# Reading a nanobody interface with a NUDIX protein

The target is a NUDIX domain-containing protein.

Target sequence: MNKEVRVGVAAVILREGRILLGERIGSHGANTWATPGGHLELGESIEECAERETLEETGLTVDSFKKLAFTNDVFEKEGKHYVTLFVVASCLTGEPQVTEPNKCKQWQWFELDKLPEPLFLPLTNLLKESVDFGAIA

Starting nanobody, numbered sequentially along the chain: EVQLVESGGGLVQAGGSLRLSCAASGSITFGITSRWYRQAPGKQRELVASIFRTGSIFYVDSVKGRFTISRDNAENTLYLQMNSLKPEDTAVYYCWDRDRYDPNVGYWGQGTQVTVSS

Structure prediction before any mutation:
Amino acid sequence: MNKEVRVGVAAVILREGRILLGERIGSHGANTWATPGGHLELGESIEECAERETLEETGLTVDSFKKLAFTNDVFEKEGKHYVTLFVVASCLTGEPQVTEPNKCKQWQWFELDKLPEPLFLPLTNLLKESVDFGAIA
Amino acid sequence: EVQLVESGGGLVQAGGSLRLSCAASGSITFGITSRWYRQAPGKQRELVASIFRTGSIFYVDSVKGRFTISRDNAENTLYLQMNSLKPEDTAVYYCWDRDRYDPNVGYWGQGTQVTVSS
Repeated sequence: MNKEVRVGVAAVILREGRILLGERIGSHGANTWATPGGHLELGESIEECAERETLEETGLTVDSFKKLAFTNDVFEKEGKHYVTLFVVASCLTGEPQVTEPNKCKQWQWFELDKLPEPLFLPLTNLLKESVDFGAIA
Repeated sequence: EVQLVESGGGLVQAGGSLRLSCAASGSITFGITSRWYRQAPGKQRELVASIFRTGSIFYVDSVKGRFTISRDNAENTLYLQMNSLKPEDTAVYYCWDRDRYDPNVGYWGQGTQVTVSS
């Protein structure tokens, strides 16, 4: 009966002006495109969470962390509510792997002006805030 | 100043085992993210395993089931147990540890040579 607001971390992985997105399956927001990410764990910093989730989901190690923004994300249909913390990081080498095929169909790099549709709700909400990924650097 | 020192490398026949240790000096605790990397001659340094603050562990596919990363916070030491060694595991092995306060800073060890003969 208890309902909670949860904290998620989303890793905005940038390489040469492109963002890494994956096609979600098997969970809330299935068939949408999202950054790597997951729940913030007890005692974990935001950057640690972004690093851990990115490695677990893609096999990539990332660096150059910078806090970007947060969004308030109400999934009304499913009765879920997240505050999503966005962290920018970069990955100079390597290609993403689908390490959790029950949760993700594929990973792709997209140009920031040619994002796929539909996007996972938190990412949609981030873009409504007129975030400039380049200006954060 | 923080230093990481690997030990336990050496020459071993294929199918054998080695246990690498990484000891820290200074204020390093191995309580955040710690990793083992390796670099074979003529190749780029590659991730082998990570252990996170949460206790979660990640292995690259080439070592899953054969290698075990662990740490002992009381001894302030990171370990890599390497079993069923293959010639392709021949490399210099490095430990890496994330700075306690600055997520953009990490510390590297000097490396220890592992050579697996056929």

All structures and outcomes here come from computer prediction, not from an assay.

## CDR2 and the neighboring loops

Step 1 tries Thr54Asn + Arg98Asp, and predicted affinity decreases sharply. In the starting design, CDR2's Thr54 rests against target Glu41 and Glu44, while CDR3's Arg98 forms a salt bridge with target Glu51. The variant has no reliable placement. Facing a glutamate with aspartate plausibly turns attraction into repulsion, though Asn54 may contribute.

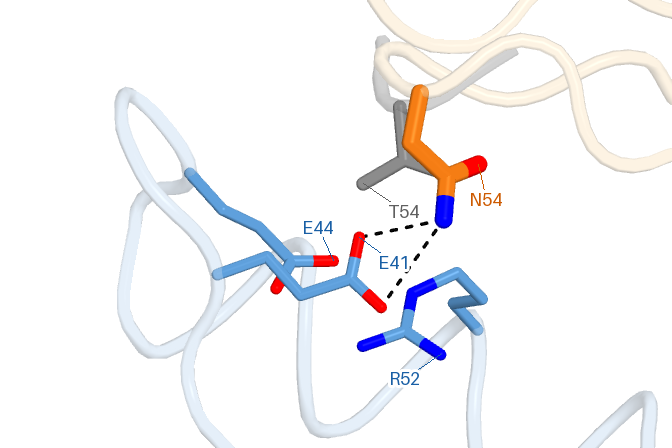
Thr54Asn near target Glu41, Glu44 and Arg52, with the old side chain gray, the new one orange and target residues blue. Dashes in these pictures mark polar contacts in a single prediction; only those that persist from model to model count as bonds in the text.

In step 2, Ile32Gly + Phe58Tyr is favored by the calculation and becomes the baseline. CDR1's Ile32 lies against target Glu48, which glycine only grazes. CDR2's Tyr58 keeps the phenylalanine's contact with target Leu55 but not with Glu56. Fewer contacts don't explain a gain, although removing a hydrophobic group from beside a carboxylate might help.

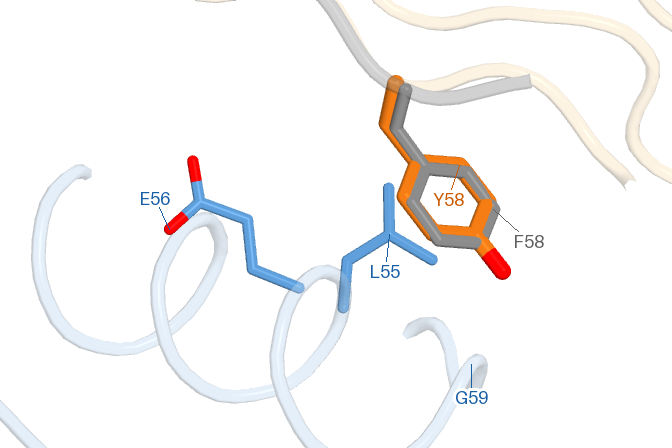
Phe58Tyr beside target Leu55, Glu56 and Gly59.

Step 3, Gly31Ser + Ser56Thr + Tyr58Phe, is predicted to diminish binding and is dropped. CDR1 position 31 makes no lasting contact either way. CDR2's Thr56 presses against target Arg52 and Glu56, which serine only brushes, and Phe58 adds target Gly59 to its Leu55 contact. These extra contacts leave the loss unexplained.

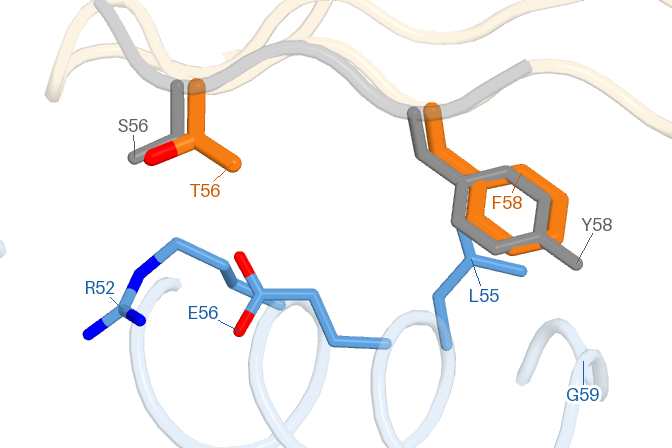
Tyr58Phe and Ser56Thr with target Arg52, Leu55, Glu56 and Gly59.

With Thr33Ser + Thr54Ile in step 4, predicted affinity increases, and both changes carry forward. CDR1's Ser33 keeps the hydrogen bond to target Glu51 while shedding threonine's packing there. Ile54 meets the same target residues as the baseline threonine, Glu41, Glu44 and Arg52, and may better cover their nonpolar stems. The binder's Arg98 also gains contact with target Phe65.

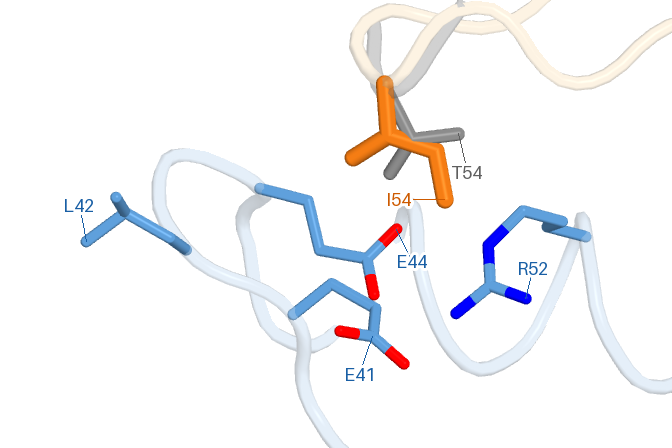
Thr54Ile among target Glu41, Leu42, Glu44 and Arg52.

## CDR3 and the target loop around Phe65

Step 5's Pro103Ser + Asn104Leu is expected to be a much weaker binder. In the baseline, Pro103 sits against target Glu47, and Asn104 touches target Ser64 and hydrogen-bonds to the Phe65 backbone. The variant cannot be placed with confidence. Leucine lacks a hydrogen-bonding side chain and serine lacks proline's rigidity, so either could unsettle CDR3.

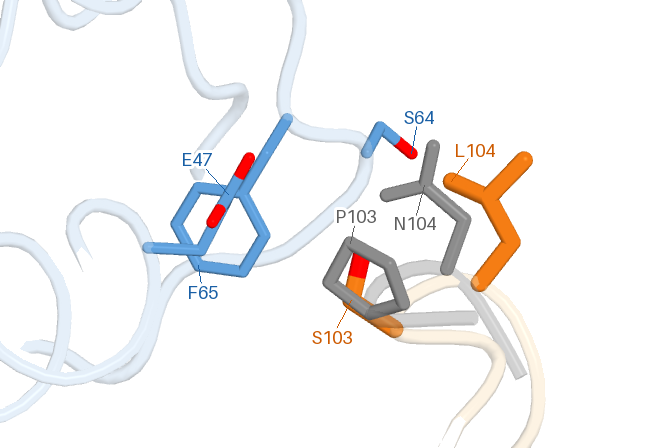
Asn104Leu and Pro103Ser near target Glu47, Ser64 and Phe65.

The calculation disfavors step 6, Tyr58Thr + Arg98Lys. Thr58 still reaches target Leu55, though it has less surface to offer than a ring. Lys98 preserves the salt bridge to target Glu51 but loses arginine's contact with Phe65. Keeping the charge may not be enough, but the two changes can't be separated.

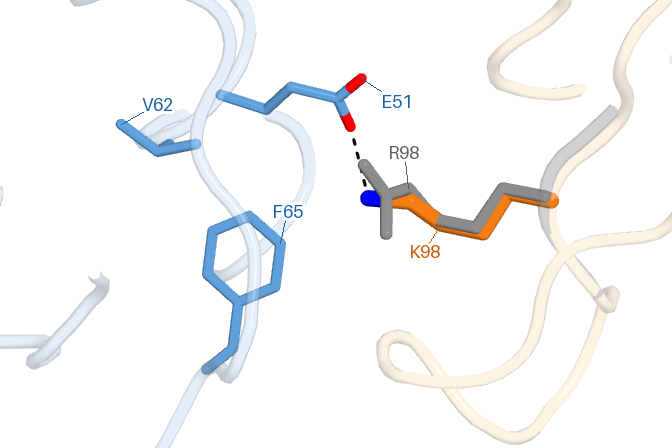
Arg98Lys with target Glu51, Val62 and Phe65.

Step 7 makes Asp99Ser + Tyr101Ser + Gly106His, which is predicted to bind more tightly and becomes the baseline. None of these CDR3 positions has a steady target contact beforehand, and afterward only His106 skims target Asp63. The binder's Arg98, however, gains a hydrogen bond to the target's Val62 backbone. The benefit may be indirect, through loop shape or less negative charge near an acidic surface.

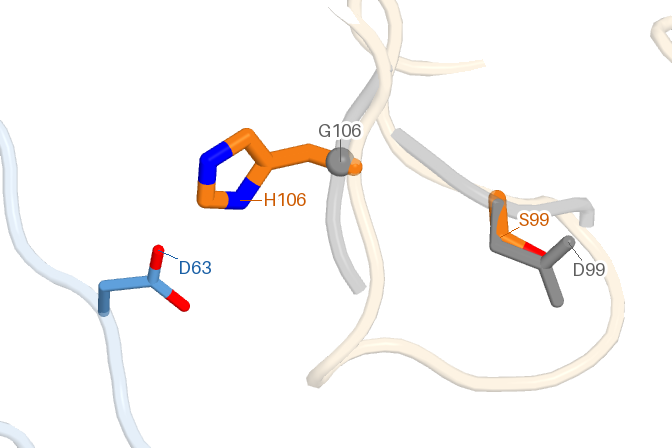
Gly106His and Asp99Ser, shown with target Asp63.

## Around the target helix carrying Glu51 and Leu55

For Ser33Thr + Phe52Tyr in step 8, predicted affinity falls steeply. Thr33 loses serine's hydrogen bond to target Glu51, only grazing it and Glu48. CDR2's Phe52 spans target Glu51, Arg52 and Leu55, whereas tyrosine hydrogen-bonds to Glu51 and leaves Leu55. The binder's Arg53 stops packing against target Glu48, and its Arg98 loses Val62 and Phe65. Accommodating the new hydroxyl may shift the whole interface.

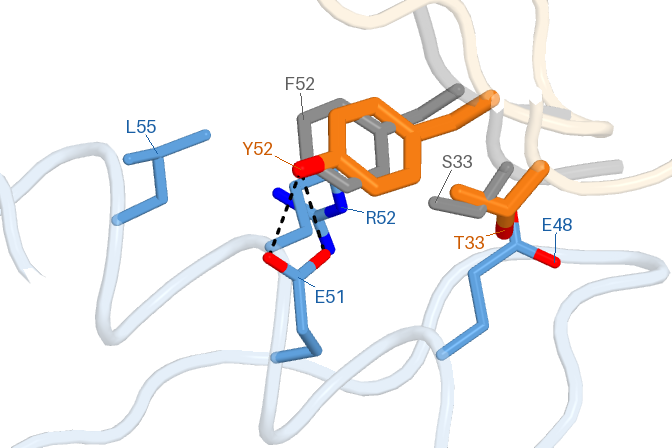
Phe52Tyr and Ser33Thr with target Glu48, Glu51, Arg52 and Leu55.

Step 9, Ser56Gly + Tyr58Arg, is strongly disfavored by the calculation. In this baseline Ser56 hydrogen-bonds to target Glu56, a link glycine loses. Arg58 contacts target Leu55 and Glu56 without forming a salt bridge. The binder's Arg53 trades its salt bridge and packing with target Glu48 for a backbone hydrogen bond and packing at Gly43, suggesting that CDR2 sits differently.

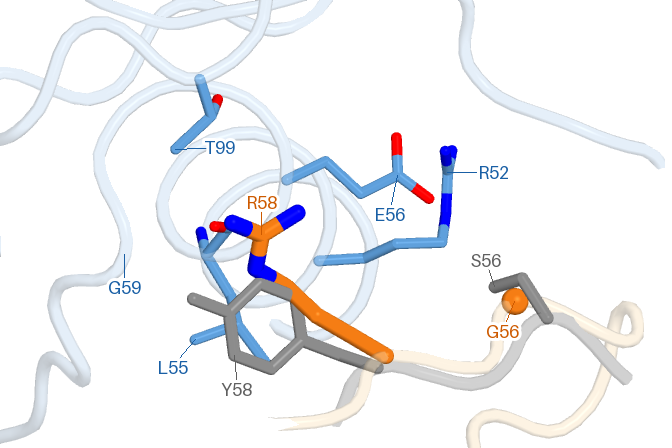
Ser56Gly and Tyr58Arg near target Arg52, Leu55, Glu56 and Gly59.

In step 10, Arg35Ser + Asn104Val is predicted to diminish binding greatly. CDR1's Arg35 forms a salt bridge with target Glu51 and touches Thr61, while serine reaches neither. Val104 lies against target Phe65 but gives up asparagine's backbone hydrogen bond and Ser64 contact. The binder's Arg98 also loses its bond to target Val62. New packing elsewhere apparently cannot replace these polar links.

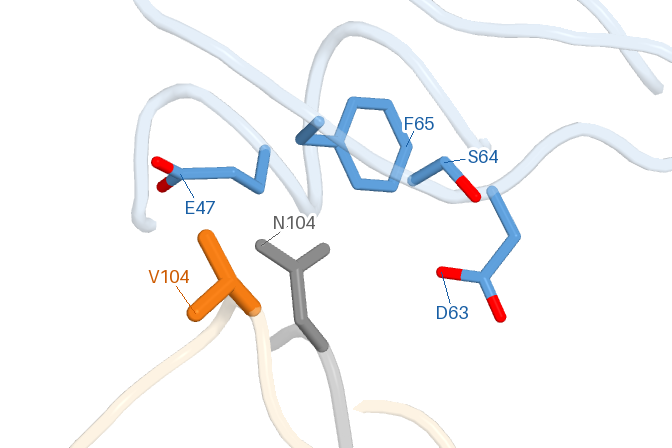
Asn104Val with target Glu47, Asp63, Ser64 and Phe65.

Phe52Tyr + Ser56Asn + Asn104Asp, step 11, is expected to bind far more weakly. No dependable complex emerges, so the new contacts are unknown. The changes put at risk Phe52's fit on the target helix, Ser56's bond to target Glu56 and Asn104's bond to target Phe65. Aspartate also lacks asparagine's side-chain hydrogen-bond donor and adds negative charge.

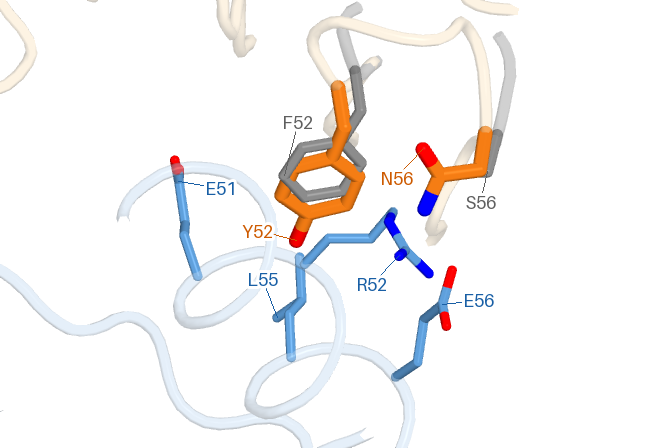
Phe52Tyr and Ser56Asn, overlaid on the earlier design's pose, with target Glu51, Arg52, Leu55 and Glu56.

Step 12 introduces Gly32Phe + Arg53Tyr + Ser56Gly, and predicted affinity drops a long way. Phe32 adds packing against target Ser45 and Glu48. CDR2's Arg53 has a salt bridge to target Glu48 and a hydrogen bond to the Gly43 backbone; Tyr53 instead leans on Gly43 and bonds to Glu48 through its own backbone. Gly56 again loses target Glu56. Aromatic bulk seems a poor trade for polar pairing here.

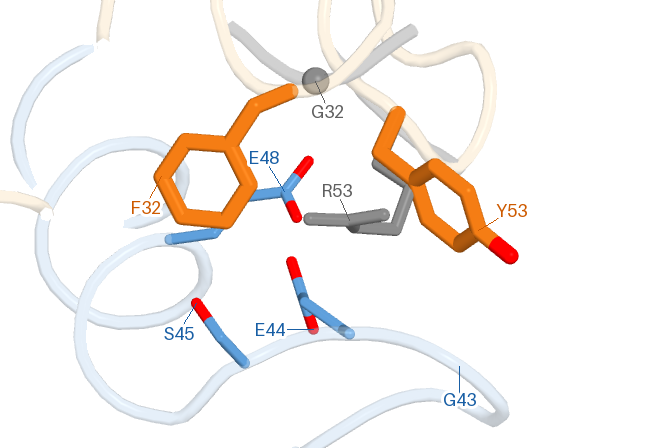
Arg53Tyr and Gly32Phe beside target Gly43, Glu44, Ser45 and Glu48.

## The arginines and aromatic rings facing the target

Step 13, Tyr58Trp + Arg98Ser, is predicted to bind more weakly. Trp58 keeps the contact with target Leu55. The baseline's Arg98 forms salt bridges with target Glu51 and Asp63, bonds to the Val62 backbone and rests against Phe65. Serine does none of this, making it the likelier cause, even though the binder's Asn104 gains packing against target Phe65.

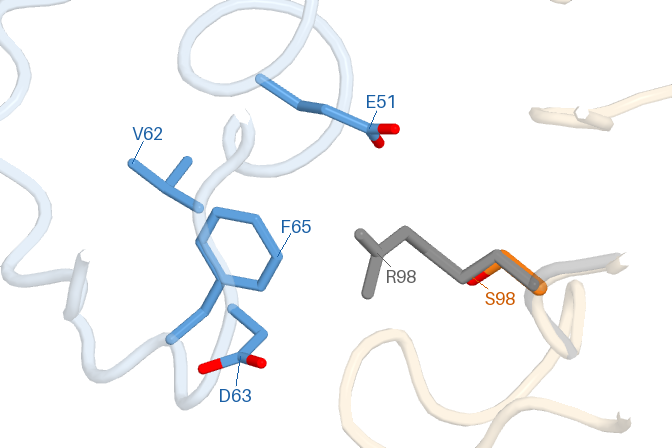
Arg98Ser with target Glu51, Val62, Asp63 and Phe65.

The calculation heavily disfavors Arg35Trp + Phe52Tyr in step 14. Tryptophan cannot reproduce Arg35's salt bridge to target Glu51, and tyrosine adds a hydroxyl where Phe52 fits against Glu51, Arg52 and Leu55. With no trustworthy placement for the variant, disruption around target Glu51 is only an inference.

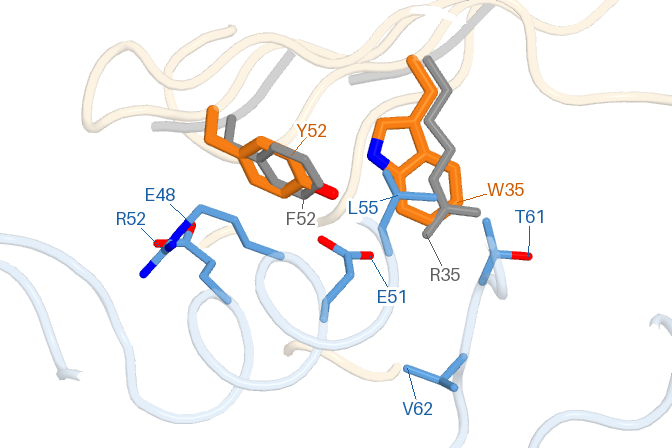
Phe52Tyr and Arg35Trp near target Glu48, Glu51, Leu55 and Thr61.

Step 15's Tyr58Arg + Asn104Asp brings a large decrease in predicted affinity, and its position on the target is uncertain. It removes the ring beside target Leu55 and the amide at the residue that bonds to target Phe65. Both changes also appear in earlier steep losses, but neither is tested alone.

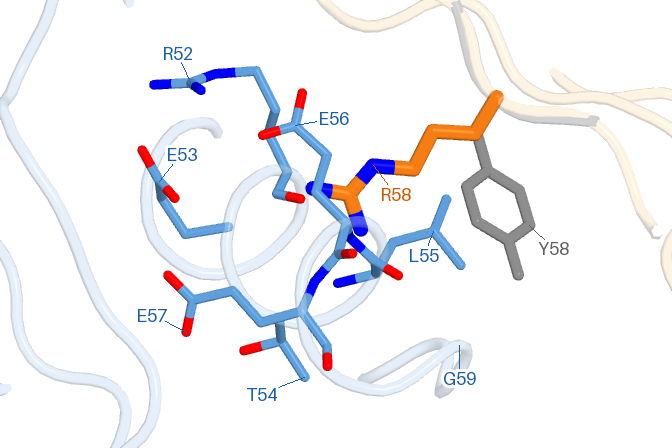
Tyr58Arg, overlaid on the earlier design's pose, near target Arg52, Leu55, Glu56 and Gly59.

In step 16, Ser33Thr + Tyr58Phe leaves predicted affinity essentially unchanged, and the baseline stays. Thr33 keeps the hydrogen bond to target Glu51 and adds packing there, as does Arg98. Phe58 touches target Glu56 as well as Leu55. Unless their effects cancel, both swaps are tolerated. That points tentatively to Ile32Gly and Thr54Ile for the gains in steps 2 and 4, and to Phe52Tyr for the loss in step 8.

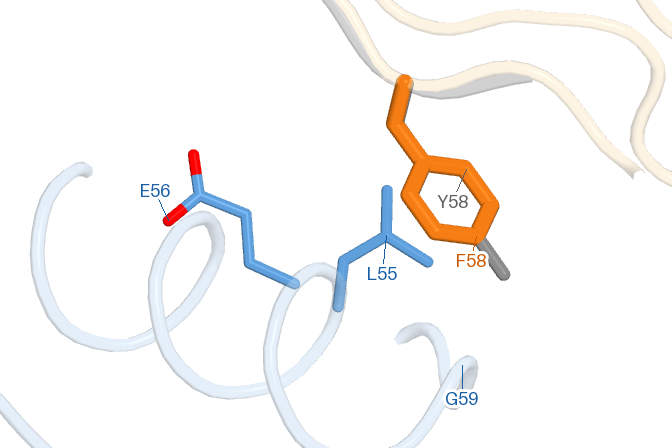
Tyr58Phe beside target Leu55, Glu56 and Gly59.

## The edges of the CDR1 and CDR2 contacts

Step 17, Gly32Ser + Ser50Pro, is expected to be a weaker binder. Ser32 gains a hydrogen bond to target Glu48, which glycine only brushes. CDR2's Pro50 sits more firmly against target Leu55 than serine does, but the binder's framework residue Leu47 loses its own Leu55 contact. Proline may distort the strand at the base of CDR2.

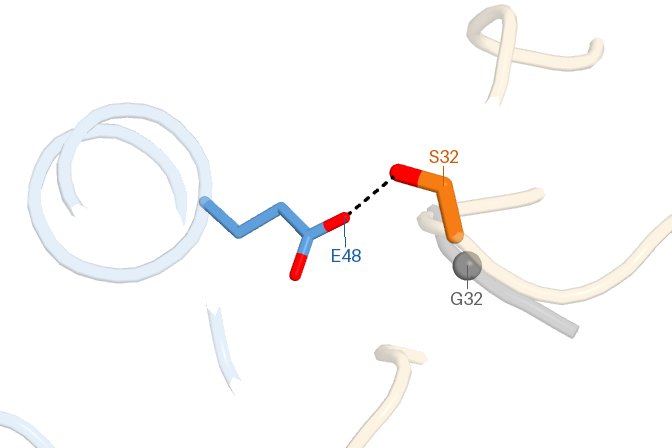
Gly32Ser next to target Glu48.

With Ser50Arg + Ile54Ser + Arg98Phe in step 18, the calculation predicts far weaker binding and yields no convincing arrangement. Arg50 puts a bulky charge where serine just grazes target Leu55. Ser54 offers less surface to target Glu41, Glu44 and Arg52 than isoleucine, and Phe98 cannot form arginine's salt bridges. Any of these could contribute.

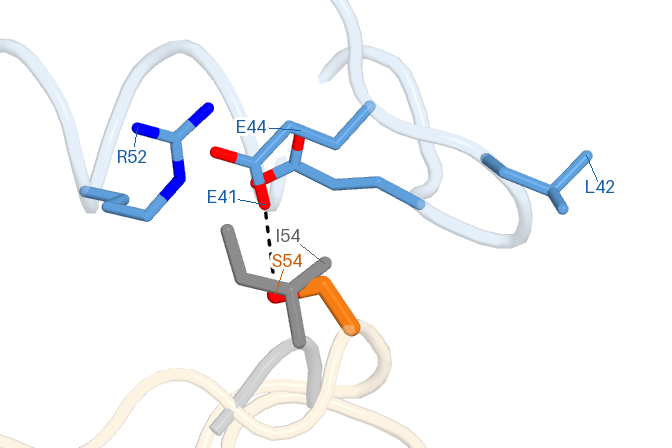
Ile54Ser among target Glu41, Leu42, Glu44 and Arg52.

## What this target wants from a binder

The best design is the baseline from step 7, carrying Ile32Gly + Thr33Ser + Thr54Ile + Phe58Tyr + Asp99Ser + Tyr101Ser + Gly106His. It is predicted to bind much more tightly than the start, with a confidently modelled interface.

Final sequence: EVQLVESGGGLVQAGGSLRLSCAASGSITFGGSSRWYRQAPGKQRELVASIFRIGSIYYVDSVKGRFTISRDNAENTLYLQMNSLKPEDTAVYYCWDRSRSDPNVHYWGQGTQVTVSS

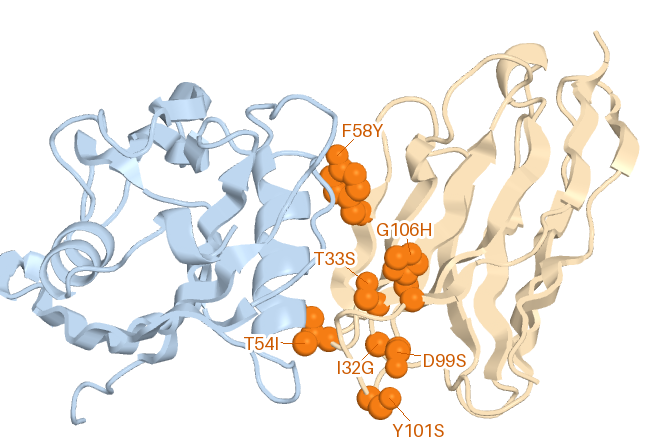
The final complex, with the target pale blue, the binder pale orange and side chains that differ from the start as orange spheres.

The predictions favor arginines against this acidic surface: binder Arg35 and Arg98 for target Glu51, Arg98 also for Asp63, and Arg53 for Glu48. Serine or threonine at binder position 33 can add a hydrogen bond to target Glu51.

They also favor a nonpolar cover for target Leu55, built from binder Leu47, Phe52 and either tyrosine or phenylalanine at 58. Binder Ile54 suits the patch formed by target Glu41, Glu44 and Arg52. Small residues fare best at binder positions 32, 50 and 56, with Ser56 bonding to target Glu56. In CDR3, the favored designs retain Pro103 against target Glu47 and Asn104 bonded to the target's Phe65 backbone, and the best has serines at 99 and 101 and histidine at 106.

The calculation disfavors every variant that replaces one of the three arginines or Asn104, or introduces Tyr52 or Arg58. Since changes always come in groups, these are patterns rather than isolated effects. Overall, the predictions reward keeping the salt bridges and backbone hydrogen bonds intact more than simply adding contacts.